The target is a protein-serine/threonine phosphatase from Aspergillus.

Target sequence: MGPLSSSTSDDKLTLKDAGGNSALGSRPSQQDQYTILLPAQNPFKTEKTLLFLGVYDGHVTSDVALHAKHHLHRLILESPDIQSGNYEKAIEDAVQKEDKLLLDQFNAGNEVFGKSGSTFCVCLVNLTDGVLVVGNLGDSHVLLAEHYPKGWEVNRVTKAHKPGSEAERERIKEAGGVVNRELGSPRIGALNMSRALGDLQYKAPLINAEEPFSLEQEIAGFNPDKEQGNLLSNRPDISRIELKEDRKYIIILTTDGVTDEMEDRRILDRVVAHWNYGTQAEGVAGKITTEATGGPMSDNATCVCAFIYGRQHDSS

Starting minibinder sequence: RSRRDRDRDRERDRRRLREFDRERDYLYDLAGFVTLDDGPNSPALQRIRAALDRNDDEHRRFERSR

Predicted complex (target, then binder):
């Protein structure tokens, strides 16, 4: 985009700022990752002004979260479905490709992807047409705030994929798995989430292997006498939301290190307060992760926020 | 027996329950890492399994007592 086109843009929305932060908390290592790809940083040709935001909550090791941080946005944005505006399909296909890449590396000898995994939340924002598409796999979250005359309203636009939810339990049962509900949060094997990238030991074909049997597979309902499906799913939930040119929005992505400590309204109120004070988005994200990790036994915490104003936000 | 006493007791209980879950999450995560690093029969993994058992036993006792 040349200098002349920037002054005559027909984009419905303007990105005011975007930024992120990850805090270690009380954990010995950082397994959270995030990606912000500004429209000017998109290496793929498109007519639309596209913003990408992603958070990744890794477990066991950081390897899957790091792989996704570097690859998932490219797999999405290179899709031919980007040109037709079918962002849902671009995300669905990219997620399948990402897990296939992890499996290829596992088969080539990188065993870490058998036991390591990551959740994600991603946002693809078409600033030209006013479209937000949200992809969720696991228990990270996206909050969408909209400004009204009475103040900011916030909605959590994602639902965590937990083994204990009715739909997840039924899917796991149909795949031949077991949800352990005896104590605390329900689990599949060692995991308290029901969908993730990686964790290939819980997925076909490895869940049906004749060789090494892990404790995690056994607890998850491994059965050598029958064919099993994916006990842990790599199918994201995807939502499409219209963003109007006469409104102001804040998109907030978090890992559960934030939302386990702070209610959604509190997160929004803090974000708005720091933003109104003049703090840049990266600093706002840092204030959130600092608050979320202020107590003992805190998890890794990640926050990404984007401030997006409709072109006509002050005419309504 | 007052409303304030019952509210404080419930908040204390919720925090303790979250602590059991966080410790369990951490120990499972660590067990996965140790298994990758040292294999499934390592002494470190045995200690982690013992710690998981202790945390679970404490959690069960807590549930029965409240």
């Amino acid at each position: 985009m040349g200098p002349l086109s920037s002054s005559t843009s027909d984009d419905k929305l303007t990105l005011k700022d975007a930024g992120g932060n990850s805090a270690l908390g009380s954990r010995p290592s950082q397994q959270d990752q995030y990606t912000i790809l500004l429209p000017a940083q998109n290496p793929f040709k498109t007519e639309k002004t596209l913003l990408f935001l992603g958070v990744y909550d890794g477990h066991v090791t950081s390897d899957v979260a790091l792989h996704a941080k570097h690859h998932l946005h490219r797999l999405i944005l290179e899709s031919p479905d980007i040109q037709s505006g079918n962002y849902e399909k671009a995300i669905e296909d990219a997620v399948q490709k990402e897990d296939k890449l992890l499996l290829d590396q596992f088969n080539a000898g990188n065993e870490v992807f058998g036991k390591s995994g990551s959740t994600f939340c991603v946002c693809l924002v078409n600033l030209t047409d006013g479209v937000l598409v949200v992809g969720n796999l696991g228990d990270s979250h996206v909050l969408l705030a909209e400004h009204y005359p009475k103040g900011w309203e916030v909605n959590r636009v994602t639902k965590a994929h937990k083994p204990g939810s009715e739909a997840e339990r039924e899917r796991i049962k149909e795949a031949g798995g077991v949800v352990n509900r005896e104590l605390g949060s329900p689990r599949i094997g060692a995991l308290n989430m029901s969908r993730a990238l990686g964790d290939l030991q819980y997925k076909a074909p490895l869940i049906n292997a004749e060789e090494p049997f892990s404790l995690e597979q056994e607890i998850a309902g491994f059965n050598p006498d029958k064919e099993q499906g994916n006990l842990l799913s790599n199918r994201p939930d995807i939502s499409r939301i219209e963003l109007k040119e006469d409104r102001k929005y804040i998109i907030i992505l978090t890992t559960d290190g934030v939302t386990d400590e702070m209610e959604d309204r509190r997160i929004l109120d803090r974000v708005v307060a720091h933003w109104n004070y003049g703090t840049q988005a990266e600093g706002v994200a840092g204030k959130i992760t600092t608050e979320a990790t202020g107590g003992p036994m805190s998890d890794n915490a990640t926050c990404v926020c984007a401030f997006i104003y409709g072109r006509q936000h002050d005419s309504s | 027996r007052s409303r304030r006493d019952r509210d404080r007791d419930r908040e204390r209980d919720r925090r303790r329950l979250r602590e059991f879950d966080r410790e369990r999450d951490y120990l499972y995560d660590l067990a996965g890492f140790v298994t990758l690093d040292d294999g499934p029969n390592s002494p470190a993994l045995q200690r982690i399994r013992a710690a998981l058992d202790r945390n679970d036993d404490e959690h069960r006792r807590f549930e029965r007592s409240r």

All structures and binding effects here are computed rather than measured, and may be mistaken.

The first variant carries R24->Y in helix 1 of the binder, where the arginine rests against target L183 and R187, close to the positive charge of R187. Computed binding goes down, and the starting design remains the template. The tyrosine keeps the contact with R187 but loses L183. Elsewhere, binder D21 gains a salt bridge to target R187, binder Y28 moves from R187 to target E216, and binder T35 leaves target K115. The lost packing may outweigh any relief of charge repulsion.

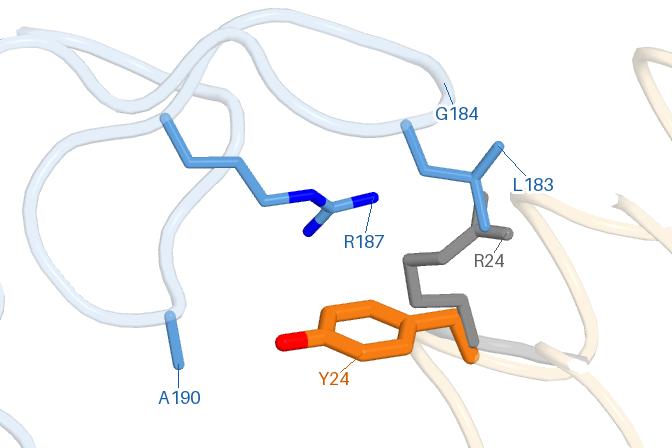
R24->Y is shown with the old side chain in gray, the new one in orange, and target L183, G184, R187 and A190 in blue. Each close-up shows one of several predicted models, with close polar atoms joined by dashes; some don't hold up in repeat predictions, and the text doesn't count them.

Farther along helix 1, T35->I replaces a threonine that lies against target K115. The edit is predicted to be beneficial, and this variant becomes the template. The isoleucine only grazes target K115 and E216, while binder R24 no longer holds its charge near target R187. Reduced repulsion could contribute, as could isoleucine's greater tendency to form a helix, but the local contacts do not explain the gain.

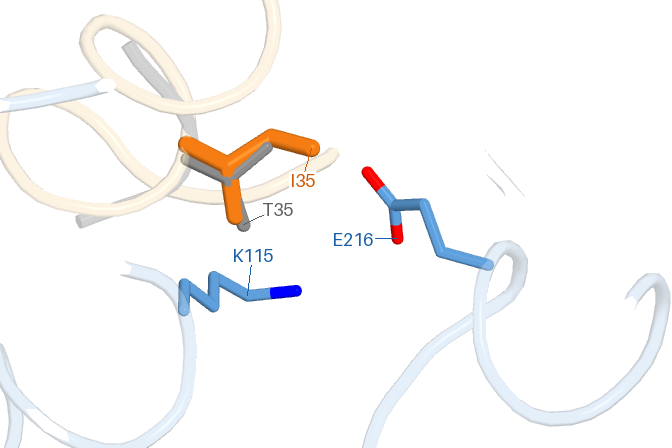
T35->I is shown beside target K115 and E216.

The edit E23->Q removes the charge from a helix 1 glutamate that has only marginal contact with target M297. The calculation strongly disfavors it. No reliable bound arrangement emerges, so new contacts cannot be assigned. So faint a contact does not account for the loss; one possibility is that the glutamate steadies the arginine-rich binder through internal charge pairing.

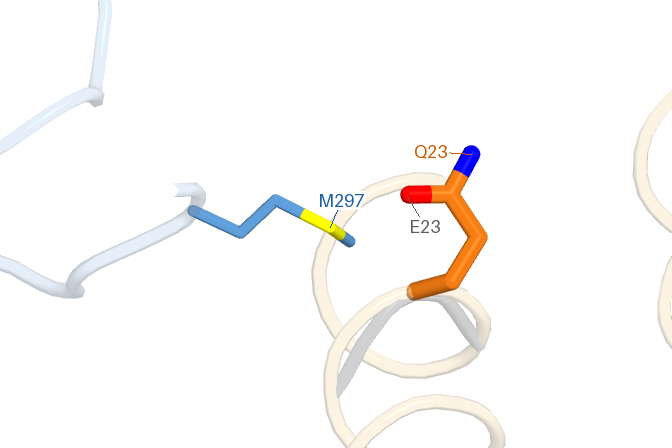
E23->Q is shown near target M297, with the variant laid onto the template's pose.

Position 24 changes again with R24->Q, in a template where the arginine leans on target L183. This variant underperforms in silico. The glutamine lies against target R187 and hydrogen bonds to it, but gives up L183. Tyrosine loses the same contact, which suggests that arginine's long, flexible chain suits this site better than either replacement.

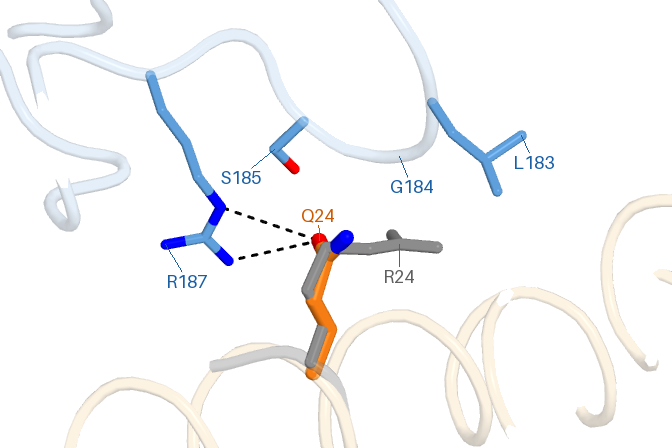
R24->Q is shown with target L183, G184, S185 and R187.

In D29->I, the helix 1 aspartate being replaced contacts target H59 and hydrogen bonds to the backbone of target V60. The edit is predicted to be deleterious. The binder adopts a different pose, in which the isoleucine just brushes target A190, L215 and E216. A hydrocarbon side chain cannot accept a hydrogen bond, so the edit probably removes an anchor for the original placement.

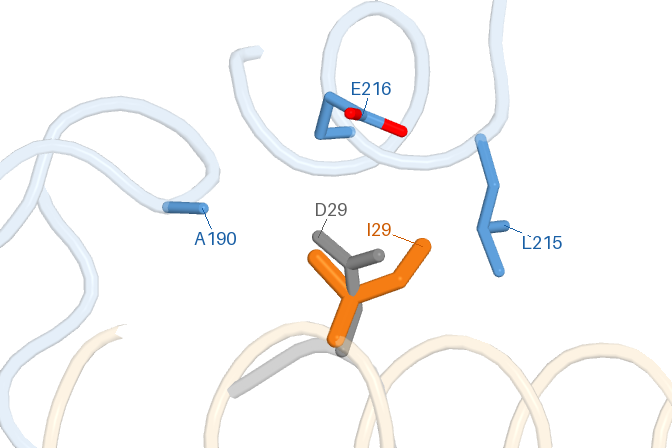
D29->I is shown near target A190, L215 and E216, with the template binder laid onto the new pose.

Binder D21, also in helix 1, hydrogen bonds to both the backbone and the side chain of target loop residue S185. With D21->L, computed binding falls sharply. The variant cannot be placed on the target with confidence. Leucine resembles aspartate in shape but lacks its oxygens, so the polar attachment to this loop is the likely missing element.

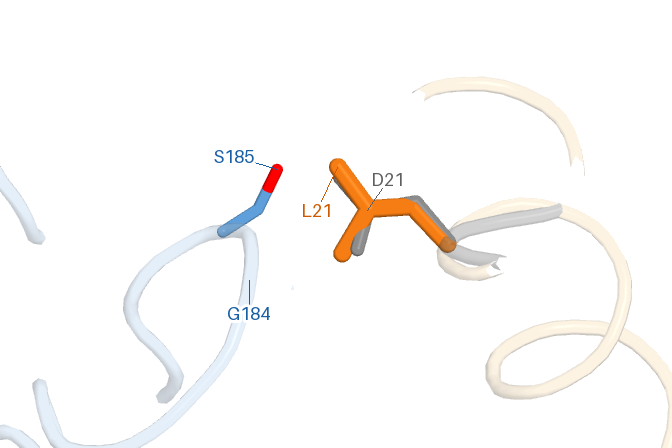
D21->L is shown by target G184 and S185, with the variant superimposed on the template's pose.

The edit Y26->D puts a small acid in place of a helix 1 tyrosine that sits against target R27 and P28. The variant underperforms by a wide margin in silico. The aspartate forms a salt bridge with R27, but the P28 contact disappears. Binder R24 also loses target L183, and binder D29 loses target H59 and V60. The broad ring probably helps seat the whole helix in a way that a charge pair cannot.

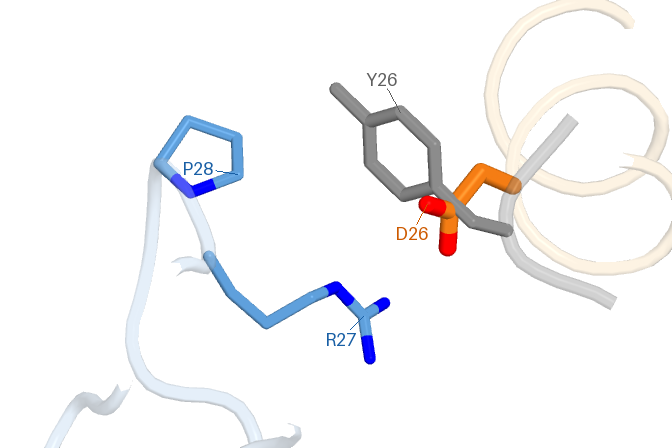
Y26->D is shown with target R27 and P28.

Earlier in helix 1, R18->L replaces an arginine that scarcely reaches target D260. Computed binding goes up, and the template now carries both T35->I and R18->L. The leucine settles against D260. Although arginine looks like the natural partner for an acid, it makes no salt bridge here, and a compact, helix-favoring side chain apparently fits the space better.

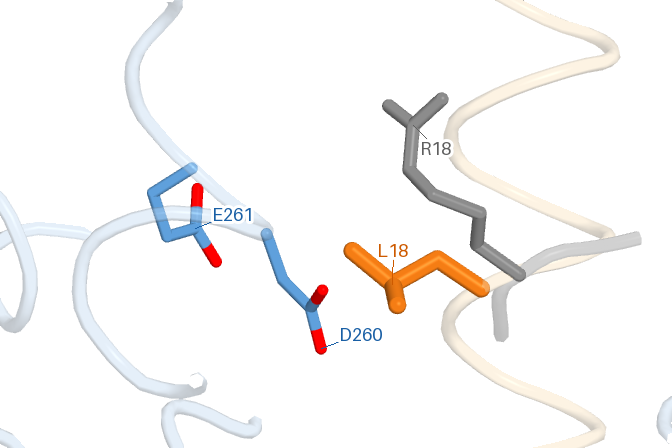
R18->L is shown beside target D260 and E261.

In helix 2, R60->L alters an arginine that rests on target L183. This edit is strongly disfavored by the calculation, which finds no dependable pose. A leucine beside a leucine seems chemically reasonable, and the old contact does not explain the result. Arginine's reach may matter, or perhaps its charge, since target E182 is nearby.

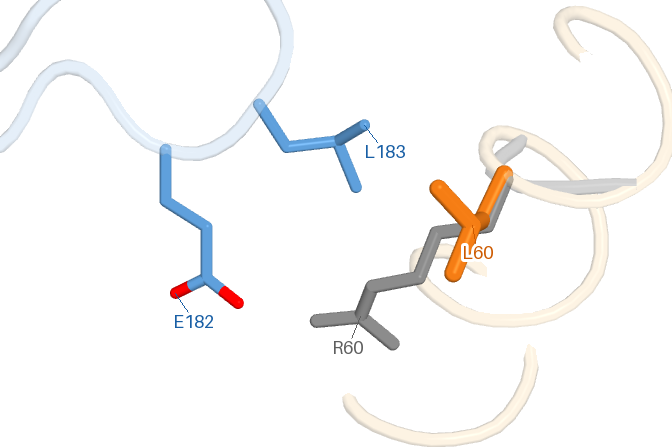
R60->L is shown near target E182 and L183, with the variant laid onto the template's pose.

The next variant has R15->S, at a helix 1 position whose arginine forms a salt bridge with target E261 in the current template. The edit is predicted to be highly deleterious. Serine makes no persistent contact with the target, and binder R22 loses its hydrogen bond to the backbone of target M297. The salt bridge thus appears to hold this stretch of helix in place for its neighbors as well.

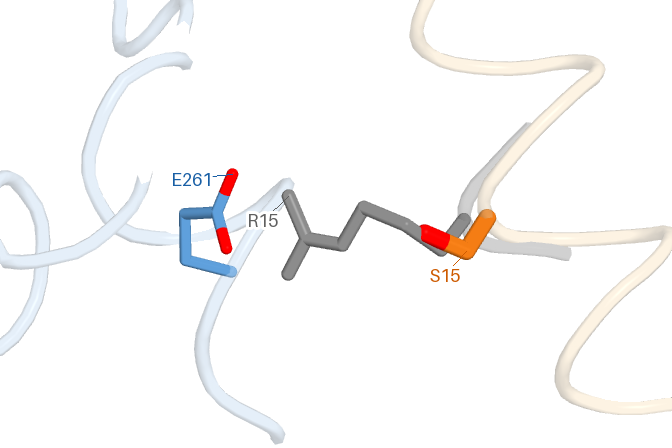
R15->S is shown with target E261.

The edit D29->V returns to the aspartate that now lies against target H59 and V60 and hydrogen bonds to the V60 backbone. Computed binding drops steeply, and no trustworthy pose is found. Valine, like isoleucine, is nonpolar and branched close to the main chain. Both results point to a need for a hydrogen bond acceptor here, although branching may also interfere with the fit.

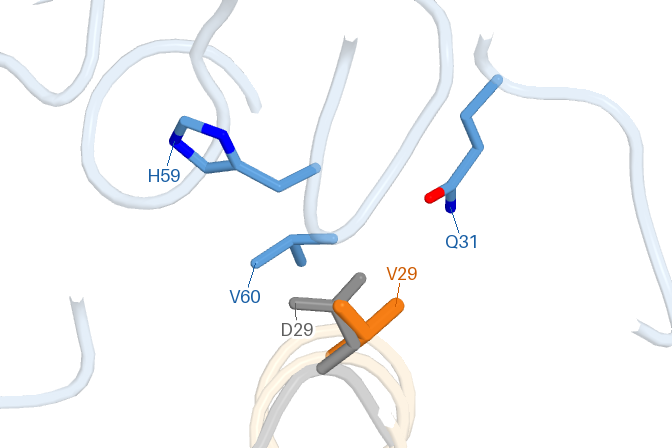
D29->V is shown near target Q31, H59 and V60, with the variant superimposed on the template's pose.

The binder's own H59, in helix 2, contacts target L183. The edit H59->V is predicted to be neutral, and the template keeps its histidine. The valine only skims L183, and binder R24 loses contact with target L183 and R187. Meanwhile, binder Y28 gains packing against target I219, and binder R49 forms a salt bridge with target E218. These gains and losses plausibly cancel.

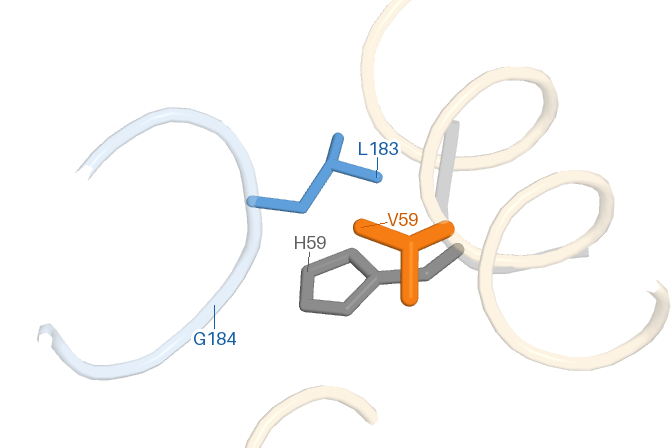
Binder H59->V is shown beside target L183 and G184.

With D25->Q, a longer, neutral amide replaces a helix 1 aspartate that forms a salt bridge with target R187 and a hydrogen bond with target N192. The variant greatly underperforms the template in silico. Its placement is too uncertain for contacts to be read. Glutamine can still form hydrogen bonds, so the site probably depends on the negative charge, the shorter reach, or both.

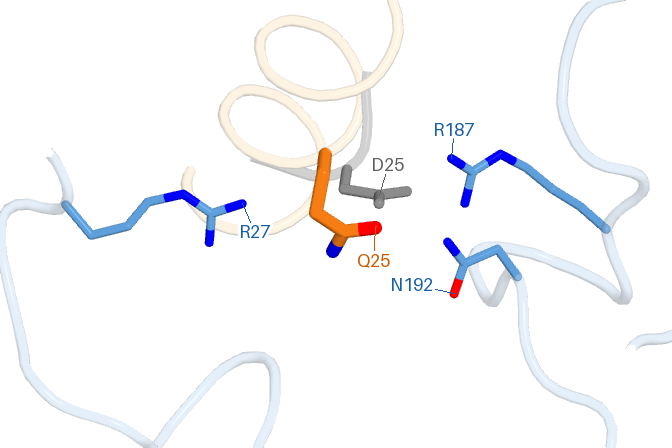
D25->Q is shown with target R27, R187 and N192, with the variant laid onto the template's pose.

The edit F33->L trims a helix 1 phenylalanine that lightly touches target V60 and T61. The calculation favors this variant, which becomes the template. The leucine touches the same residues just as lightly, while binder Y28 gains contact with target I219. The smaller side chain may let the helix settle, but the same Y28 contact appears in the neutral H59->V variant, so the explanation is tentative.

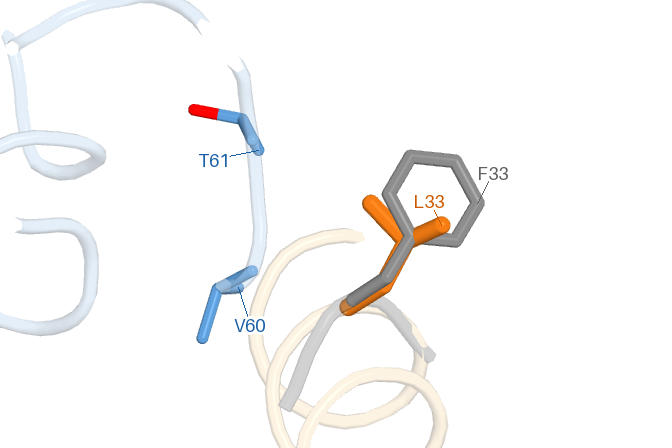
F33->L is shown beside target V60 and T61.

The best design overall combines R18->L, F33->L and T35->I. It far outperforms the starting design in silico, and its interface is predicted with confidence.

Final sequence: RSRRDRDRDRERDRRRLLEFDRERDYLYDLAGLVILDDGPNSPALQRIRAALDRNDDEHRRFERSR

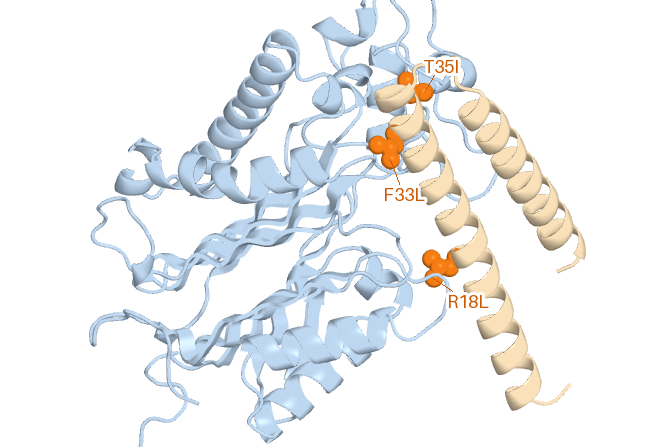
The whole final complex is shown with the target in pale blue, the binder in pale orange, and the side chains changed by R18->L, F33->L and T35->I as orange spheres.

Against this target, the predictions favor a binder whose first helix presents short acidic side chains to the target's loops. Binder D21 engages target S185, binder D25 engages target R187 and N192, and binder D29 engages the backbone of target V60. Arginines at binder positions 15 and 22 pair with target E261, and a tyrosine at position 26 covers target R27 and P28. Binder Y28 adds packing against target R187, A190 and I219, although neither it nor R22 is tested by an edit. Arginine is also preferred to the replacements tried at binder positions 24 and 60, near target R187 and L183, whereas position 59 tolerates valine.

The predicted gains come from aliphatic side chains at sites with modest contact and no polar bond to the target: leucine at binder positions 18 and 33, and isoleucine at 35. Light contact alone does not make a position free to change, as binder E23 shows. The calculations argue against making positions 21 or 29 hydrophobic, neutralizing the acids at 23 or 25, shortening the arginines at 15 or 60 to neutral residues, and trading the ring at 26 for a salt bridge.